# Fitting a minibinder to a winged helix-turn-helix regulator

A tryptophan, with its broad indole ring, was the landmark of this site on a winged helix-turn-helix transcriptional regulator from Lentzea tibetensis. It lay on a helical surface among leucines, a tyrosine and charged side chains, facing a 63-residue minibinder.

Target sequence: MDVIGGKWRTVILAHLKEGTHTYGELRRKMPGISEKMFVQRLNELREAGLVGRTEVPPHVEYALTGEGRSLAPVLQALYDWGLTRMPT

Starting binder: MSEEVEMLLRLVDNFAIGKEVDEEIVEEFGELMRRLVEKGELDEEAERPLLELYRLMKEAAER

The predicted pose of the binder on its target:
Amino acid sequence: MDVIGGKWRTVILAHLKEGTHTYGELRRKMPGISEKMFVQRLNELREAGLVGRTEVPPHVEYALTGEGRSLAPVLQALYDWGLTRMPT
Amino acid sequence: MSEEVEMLLRLVDNFAIGKEVDEEIVEEFGELMRRLVEKGELDEEAERPLLELYRLMKEAAER
């Protein structure tokens, strides 16, 4: 059941749609996810080319790529729809 | 609830993490959408995003 993981990915994308975030800023907005799962979801998005990581000393910042901006609303709509169709 | 919704979302998830898409996957996605339409389970809110993703998957498979 990968739908829960997909929902976490769409939450990350939704936050980054609002602007760039440091790791800590993004993590604090998602207290319901474990640290391990958060890192895994974030890395998946980076590997898929939807999220970029930039060194902005003394921090690292995360932002949507062009592809991420295009795909985020589509994925968000589909996962939101799918969750309403699945048993609790 | 619907096996078709679960299978569709699995394909969406695989696409979102960058897994390769071939013609078989595109055909499966289209078939699942068609089955949902026949069952009356494809909402207006889902139709447009599903068609958009279907189009993107077809483009990826052609590369």
């Amino acid at each position: 059941m990968d739908v829960i993981g997909g929902k976490w990915r769409t939450v990350i994308l939704a936050h980054l749609k609002e602007g760039t975030h440091t790791y800590g800023e993004l993590r604090r907005k998602m207290p319901g996810i474990s640290e391990k799962m958060f890192v895994q979801r974030l890395n998946e998005l980076r590997e898929a080319g939807l999220v970029g990581r930039t060194e902005v000393p003394p921090h690292v910042e995360y932002a949507l790529t062009g592809e991420g901006r295009s795909l985020a609303p589509v994925l968000q709509a589909l996962y939101d729809w799918g969750l309403t169709r699945m048993p609790t | 609830m619907s096996e078709e919704v679960e299978m569709l979302l699995r394909l969406v998830d695989n696409f979102a993490i960058g897994k390769e898409v071939d013609e078989e996957i595109v055909e499966e996605f289209g078939e699942l959408m068609r089955r949902l339409v026949e069952k009356g389970e494809l909402d207006e809110e889902a139709e447009r995003p599903l068609l958009e993703l279907y189009r993107l998957m077809k483009e990826a498979a052609e590369r």

Every structure and binding effect described here was computed, and none was measured.

In the starting model, the binder's first and third helices supplied most of the interface. Binder L9, V12 and A16 rested on target G82, L78, Y79 and L75, while binder A46, P49, L50 and L53 covered target A77, L78 and W81. Each candidate was built on the incumbent, the best design so far, and compared with it. Substituted positions always belong to the binder.

## E to R at position 45 and P to A at position 49

After these substitutions, the binder was predicted to hold the target about as tightly as the incumbent, so neither was kept. Both lay in the third helix. E45 had no steady partner, whereas arginine packed on target A77 and formed a salt bridge with target D80. Alanine kept proline's contact with target L78 and traded A77 for V74. Binder D43 lost its hold on target W81, which may have offset the gains.

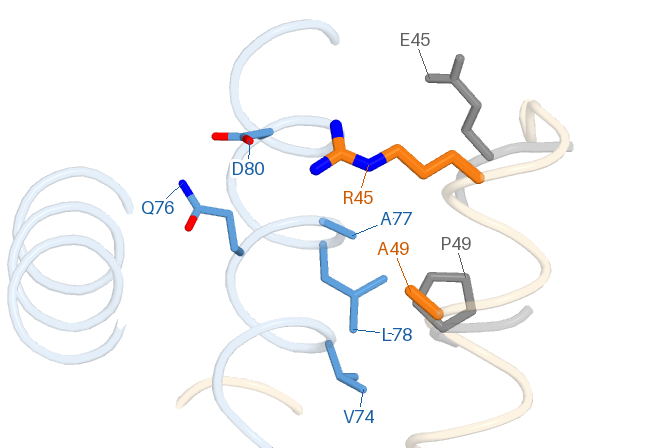
E to R at position 45 and P to A at position 49 near target V74, A77, L78 and D80, with old side chains gray, new ones orange and target residues blue. Here and below, any dashes link polar atoms that lie close in one sampled model; only those that persist from model to model count as bonds in the text.

## E to V at position 41 and E to Q at position 52

Modeling suggested that this pair greatly loosened binding, and it was discarded. Loop residue E41 had grazed target W81, and E52, in the third helix, had packed on target V74. Each substitution removed a negative charge, but the complex could not be modeled reliably enough to show the consequences.

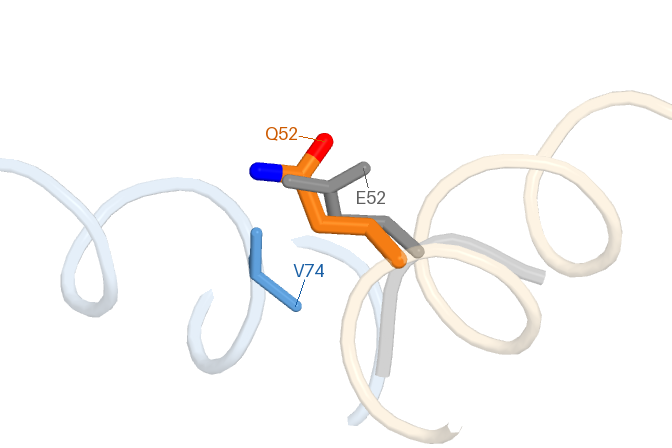
E to Q at position 52, with target V74.

## E to V at position 41

This substitution alone probably impaired binding severely, according to the prediction, and was rejected. No dependable pose emerged. The glutamate's faint contact with target W81 hardly explained so large a loss, though a branched, nonpolar valine might have suited the loop poorly. This substitution could have accounted for the preceding result by itself.

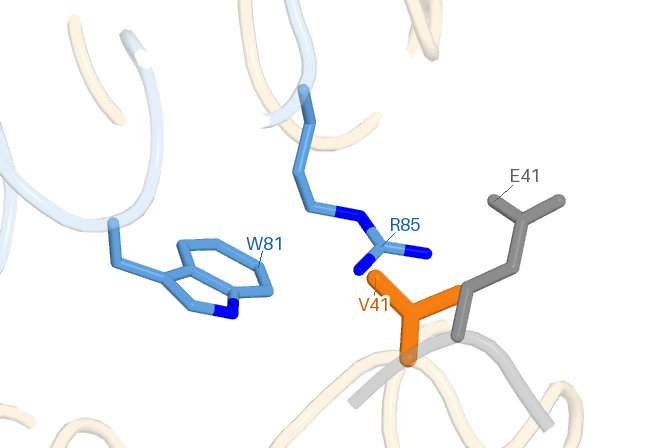
E to V at position 41, with target W81 and R85.

## L to F at position 9 and E to R at position 45

Set against the incumbent, this candidate was predicted to bind better, and it became the new incumbent. In the first helix, L9 had packed on target G82. Phenylalanine reached that glycine and also target M1, L78, Y79 and W81. Glycine leaves room on a helix surface, which the ring plausibly filled. R45 only brushed target W81 and T84, and binder D43 lost its salt bridge to target R85. The ring seemed the likelier contributor, but was never tested alone.

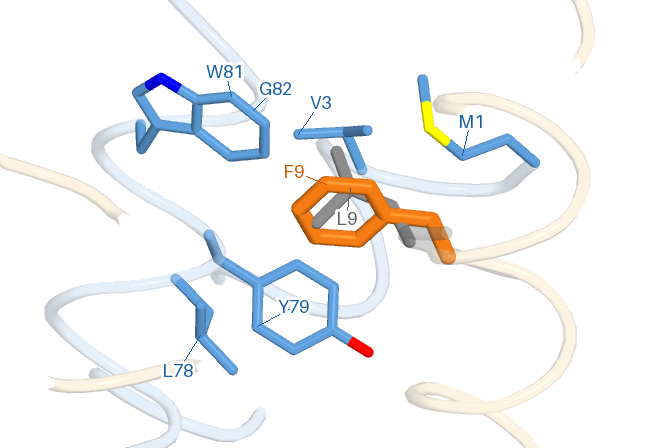
L to F at position 9, with target M1, L78, Y79, W81 and G82.

## A to L at position 46 and L to F at position 56

With these substitutions, the binder was expected to hold on far more loosely than the incumbent, which stayed in place. In the third helix, A46 had packed on target W81 and L56 had skimmed target L71. Both replacements added bulk, so crowding was possible, but there was no trustworthy model in which to check.

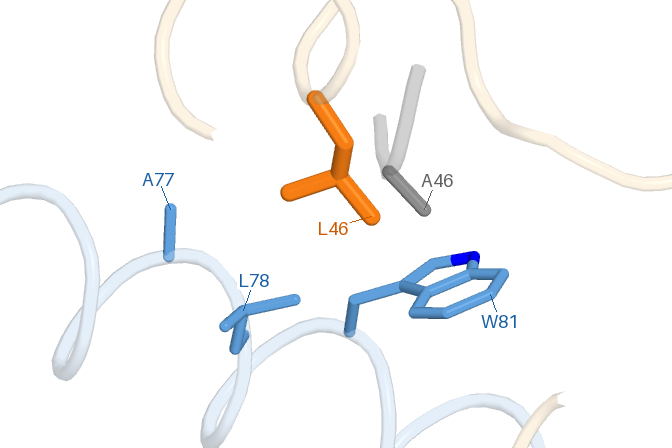
A to L at position 46, with target A77, L78 and W81.

## A to L at position 16 and E to H at position 41

The modeled complex indicated much looser binding with this pair, and it was dropped. Leucine packed on target L75 as alanine had, gaining no partner, and histidine only grazed target W81. Hydrogen bonds from binder D13 to target Y79 and from binder D43 to target W81 disappeared. A larger residue at 16 may have shifted the first helix, although the charge lost at 41 was also suspect.

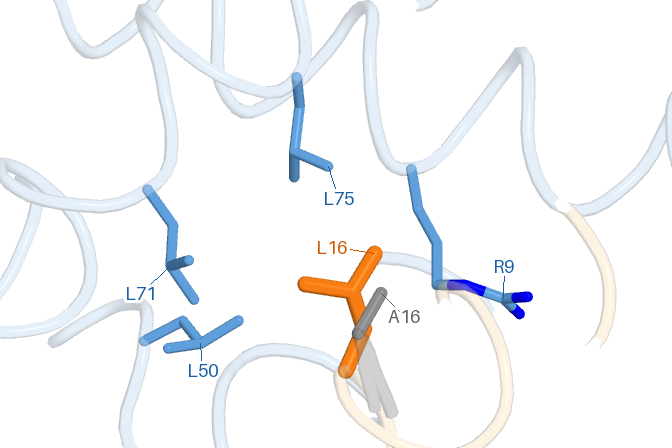
A to L at position 16, with target R9, L50, L71 and L75.

## R to W at position 45

Tryptophan here probably weakened predicted binding by a wide margin, so arginine stayed. R45 had only lightly touched target W81 and T84, and the new complex could not be placed with confidence. A flexible cation may have suited this edge near target D80 better than a rigid ring.

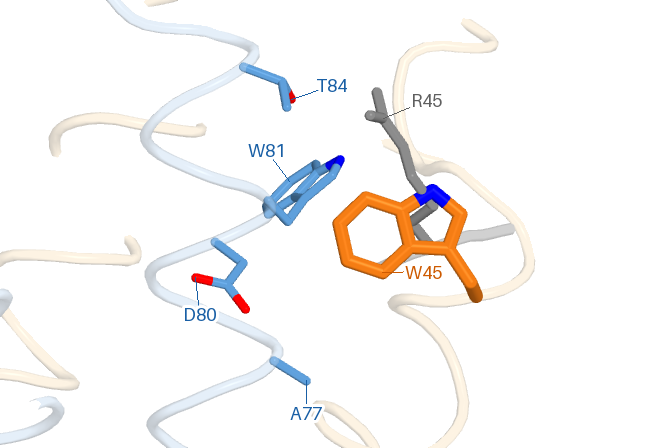
R to W at position 45, with target A77, D80, W81 and T84.

## M to Y at position 1 and L to W at position 50

The computed comparison put this candidate far below the incumbent, and it was set aside. The binder's terminal methionine had packed on target M1 and R85, and binder L50 on target L78. The aromatic replacements yielded no reliable pose. Either might have been too bulky for its place.

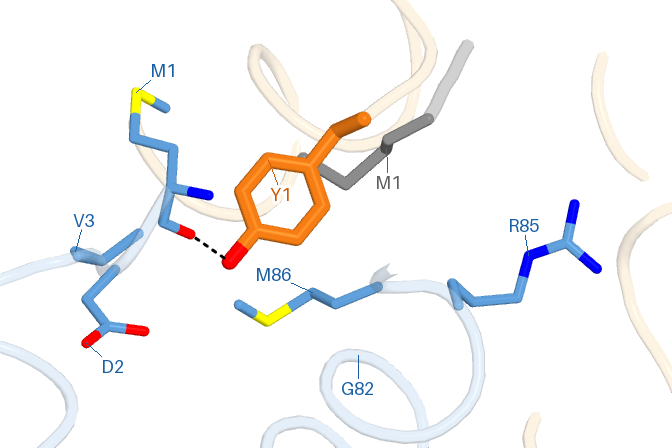
M to Y at position 1, with target M1, V3, G82 and R85.

## V to E at position 5

After this substitution, the binder was predicted to grip the target more tightly, and the candidate took over as incumbent. V5, early in the first helix, had made only glancing contact with target W81. Glutamate packed against target R85 and formed a salt bridge with it, so charge pairing was a likely source of the gain. Binder L8 and D43 also picked up packing on target W81, although D43 lost its hydrogen bond there.

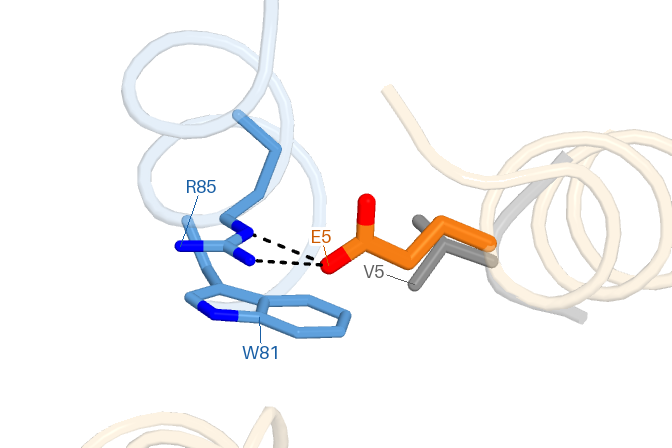
V to E at position 5, with target W81 and R85.

## I to F at position 17 and E to V at position 41

Modeling pointed to much looser binding for this pair, which was not retained. I17, in the first helix, had packed on target R9 and E44. Phenylalanine spread across target R9, L45, A48, L50 and L75, while binder D13 lost a hydrogen bond to the backbone of target D2. V41 stayed at the fringe of target W81 and R85. Its earlier predicted penalty left the ring's own effect uncertain.

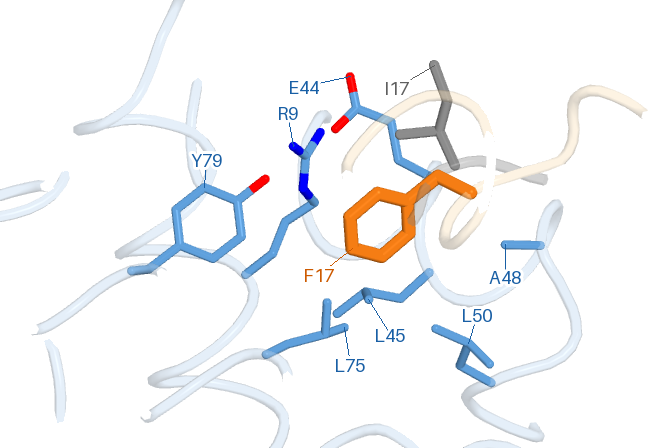
I to F at position 17, with target R9, E44, L45, A48, L50 and L75.

## F to Y at position 15

This substitution probably impaired binding, the calculation indicated, and phenylalanine was kept. Both rings packed from the first helix onto target L71, so the added hydroxyl found no new partner. Binder M1 slipped off target M1, and binder L8 off target W81. A polar group may have been costly beside the leucine.

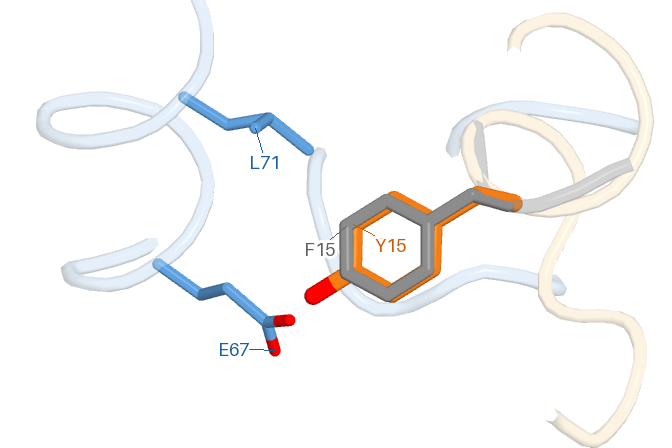
F to Y at position 15, with target E67 and L71.

## D to S at position 22 and A to V at position 46

Relative to the incumbent, predicted binding was far worse, and both substitutions were discarded. Loop position 22 had no steady target contact in either form. Valine kept alanine's packing on target W81 and added L78, but binder L53 lost target L78 and binder L8 lost target W81. Valine may have wedged the surfaces apart, though an effect of serine on the loop could not be excluded.

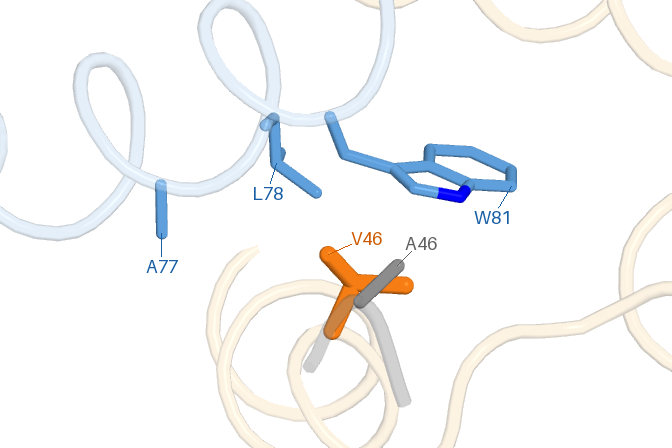
A to V at position 46, with target A77, L78 and W81.

## E to D at position 6 and E to Y at position 41

With these substitutions, the modeled binder held on much more weakly than the incumbent, which was retained. E6, in the first helix, had packed on target M1, and E41 had lightly touched target W81 and R85. Aspartate shortened one side chain and tyrosine removed the other's charge. Without a credible pose, neither could be singled out.

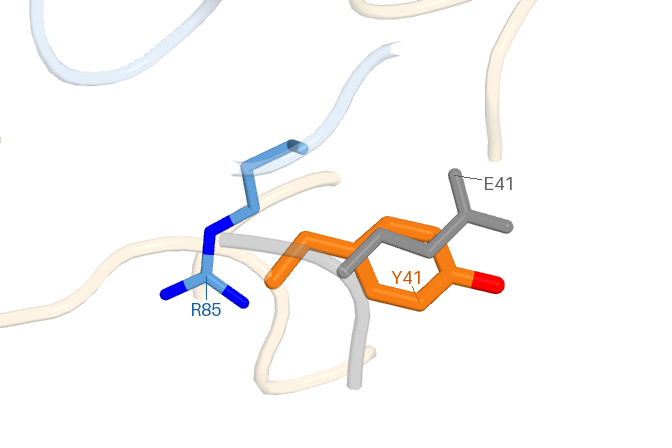
E to Y at position 41, with target R85.

## A to Q at position 46

The modeled complex suggested that glutamine greatly loosened binding, so alanine remained. Glutamine still packed on target W81, and binder E5 gained contact with that ring. However, binder D43 lost its packing there, and binder M1 lost its backbone hydrogen bond to target R85. Together with the leucine and valine candidates, this isolated substitution implied little spare room at 46.

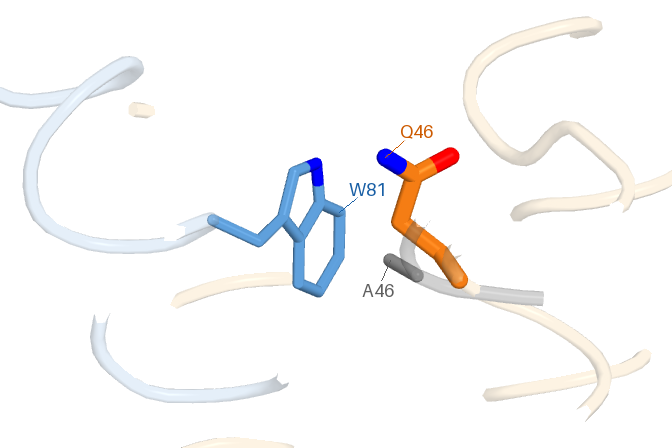
A to Q at position 46, with target W81.

## D to S at position 13

Serine probably caused a large loss of predicted binding, and was not adopted. From the first helix, D13 had formed a salt bridge with target R9 and hydrogen bonds with target Y79 and the backbone of target D2. The new pose was too uncertain to interpret, but a short, neutral serine presumably could not maintain that network.

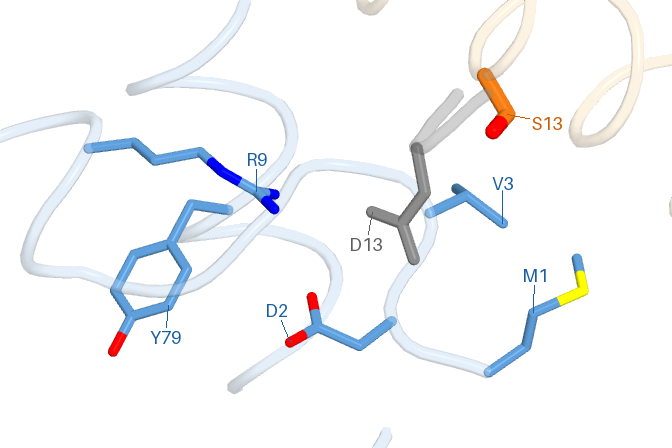
D to S at position 13, with target D2, R9 and Y79.

## L to H at position 8 and L to F at position 53

Compared with the incumbent, this candidate was computed to bind far worse and went no further. L8 had packed on target W81, and L53 on target V74 and L78. Histidine brought polarity to one nonpolar contact and phenylalanine brought bulk to the other. No convincing pose emerged to separate their effects.

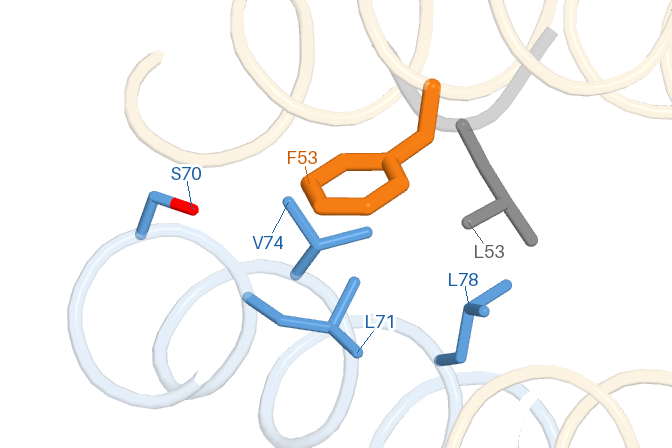
L to F at position 53, with target V74 and L78.

## E to N at position 5 and R to H at position 45

After these substitutions, the predicted hold was far looser, and the incumbent stood. Neutral asparagine could not reproduce the salt bridge from E5 to target R85. Histidine replaced an arginine that had just grazed target T84. The lost charge pair was a plausible cause, but the model was unreliable and neither substitution was isolated.

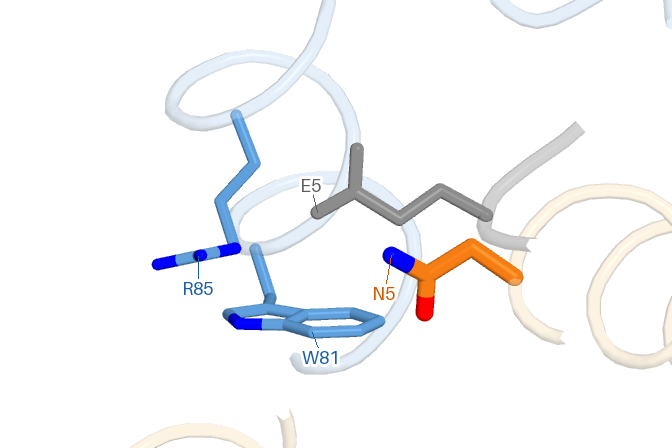
E to N at position 5, with target W81 and R85.

## N to E at position 14 and P to A at position 49

Modeling suggested that this pair tightened binding, and it became the incumbent. Position 14, in the first helix, had no steady target contact before or after. Alanine again kept target L78 and exchanged A77 for V74. Binder E5 and E41 gained contacts with target W81 as binder L8 and D43 lost theirs. Removing proline may have relaxed the third helix, but the same substitution had brought no predicted gain in an earlier pairing, so glutamate or the altered background may have mattered.

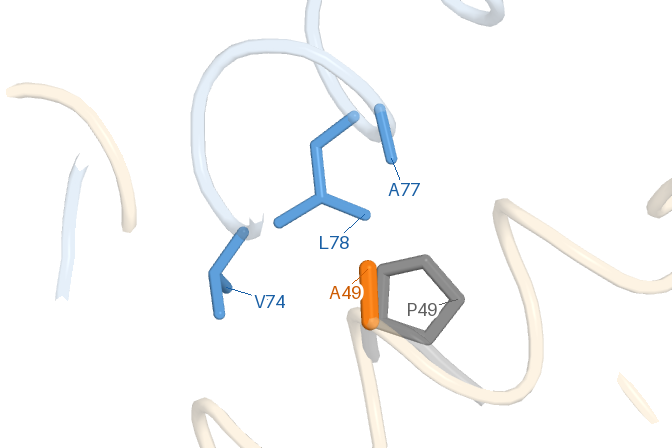
P to A at position 49, with target V74, A77 and L78.

## I to F at position 17 and E to Q at position 52

This pair probably impaired binding heavily, by the model's estimate, and was rejected. Phenylalanine exchanged isoleucine's contact with target E44 for target R9, L45, A48 and L50. Glutamine packed on target V74 as glutamate had. Meanwhile, binder F9, V12 and F15 lost target V3, Y79 and L71, respectively. The ring may have displaced the first helix, though it was never tested alone.

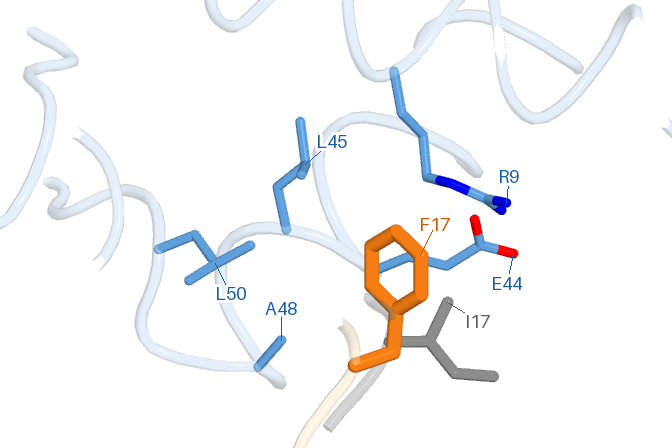
I to F at position 17, with target R9, E44, L45, A48 and L50.

## The best design

The best design carried V to E at position 5, L to F at position 9, N to E at position 14, E to R at position 45 and P to A at position 49. Its interface was modeled with confidence, and its predicted binding was far better than that of the starting binder.

Final sequence: MSEEEEMLFRLVDEFAIGKEVDEEIVEEFGELMRRLVEKGELDERAERALLELYRLMKEAAER

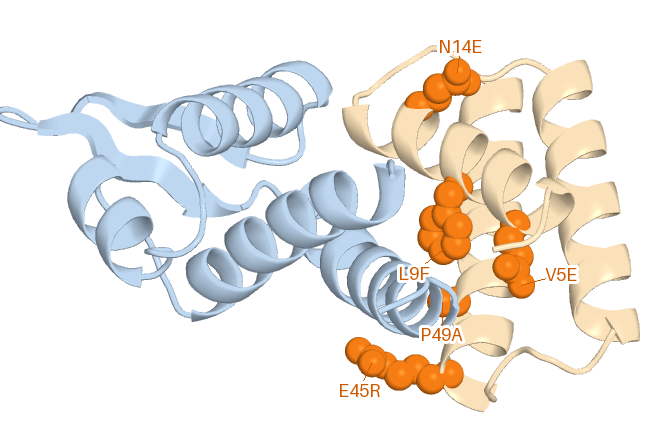
The whole final complex, with the target pale blue, the binder pale orange and side chains that differ from the start as orange spheres.

## What the target wanted from a binder

The predictions favored a close-fitting nonpolar center. Binder F9 lay over target G82 and its aromatic neighbors, and a small alanine at 46 met target W81. Binder V12, F15, A16, A49, L50 and L53 covered the patch formed by target L71, V74, L75, L78 and Y79.

Around that center, they favored complementary charges. Binder D13 paired with target R9 and hydrogen-bonded to target Y79. In the final model, binder E5 and E41 paired with target R85, and binder R45 with target D80.

They argued against serine at 13, tyrosine at 15, valine at 41, tryptophan at 45 and glutamine at 46, each tested alone. Added bulk at 16, 17, 50 and 53 also accompanied predicted losses, though only in paired substitutions. Overall, the predictions favored filling available room and pairing nearby charges while leaving the existing helix packing intact.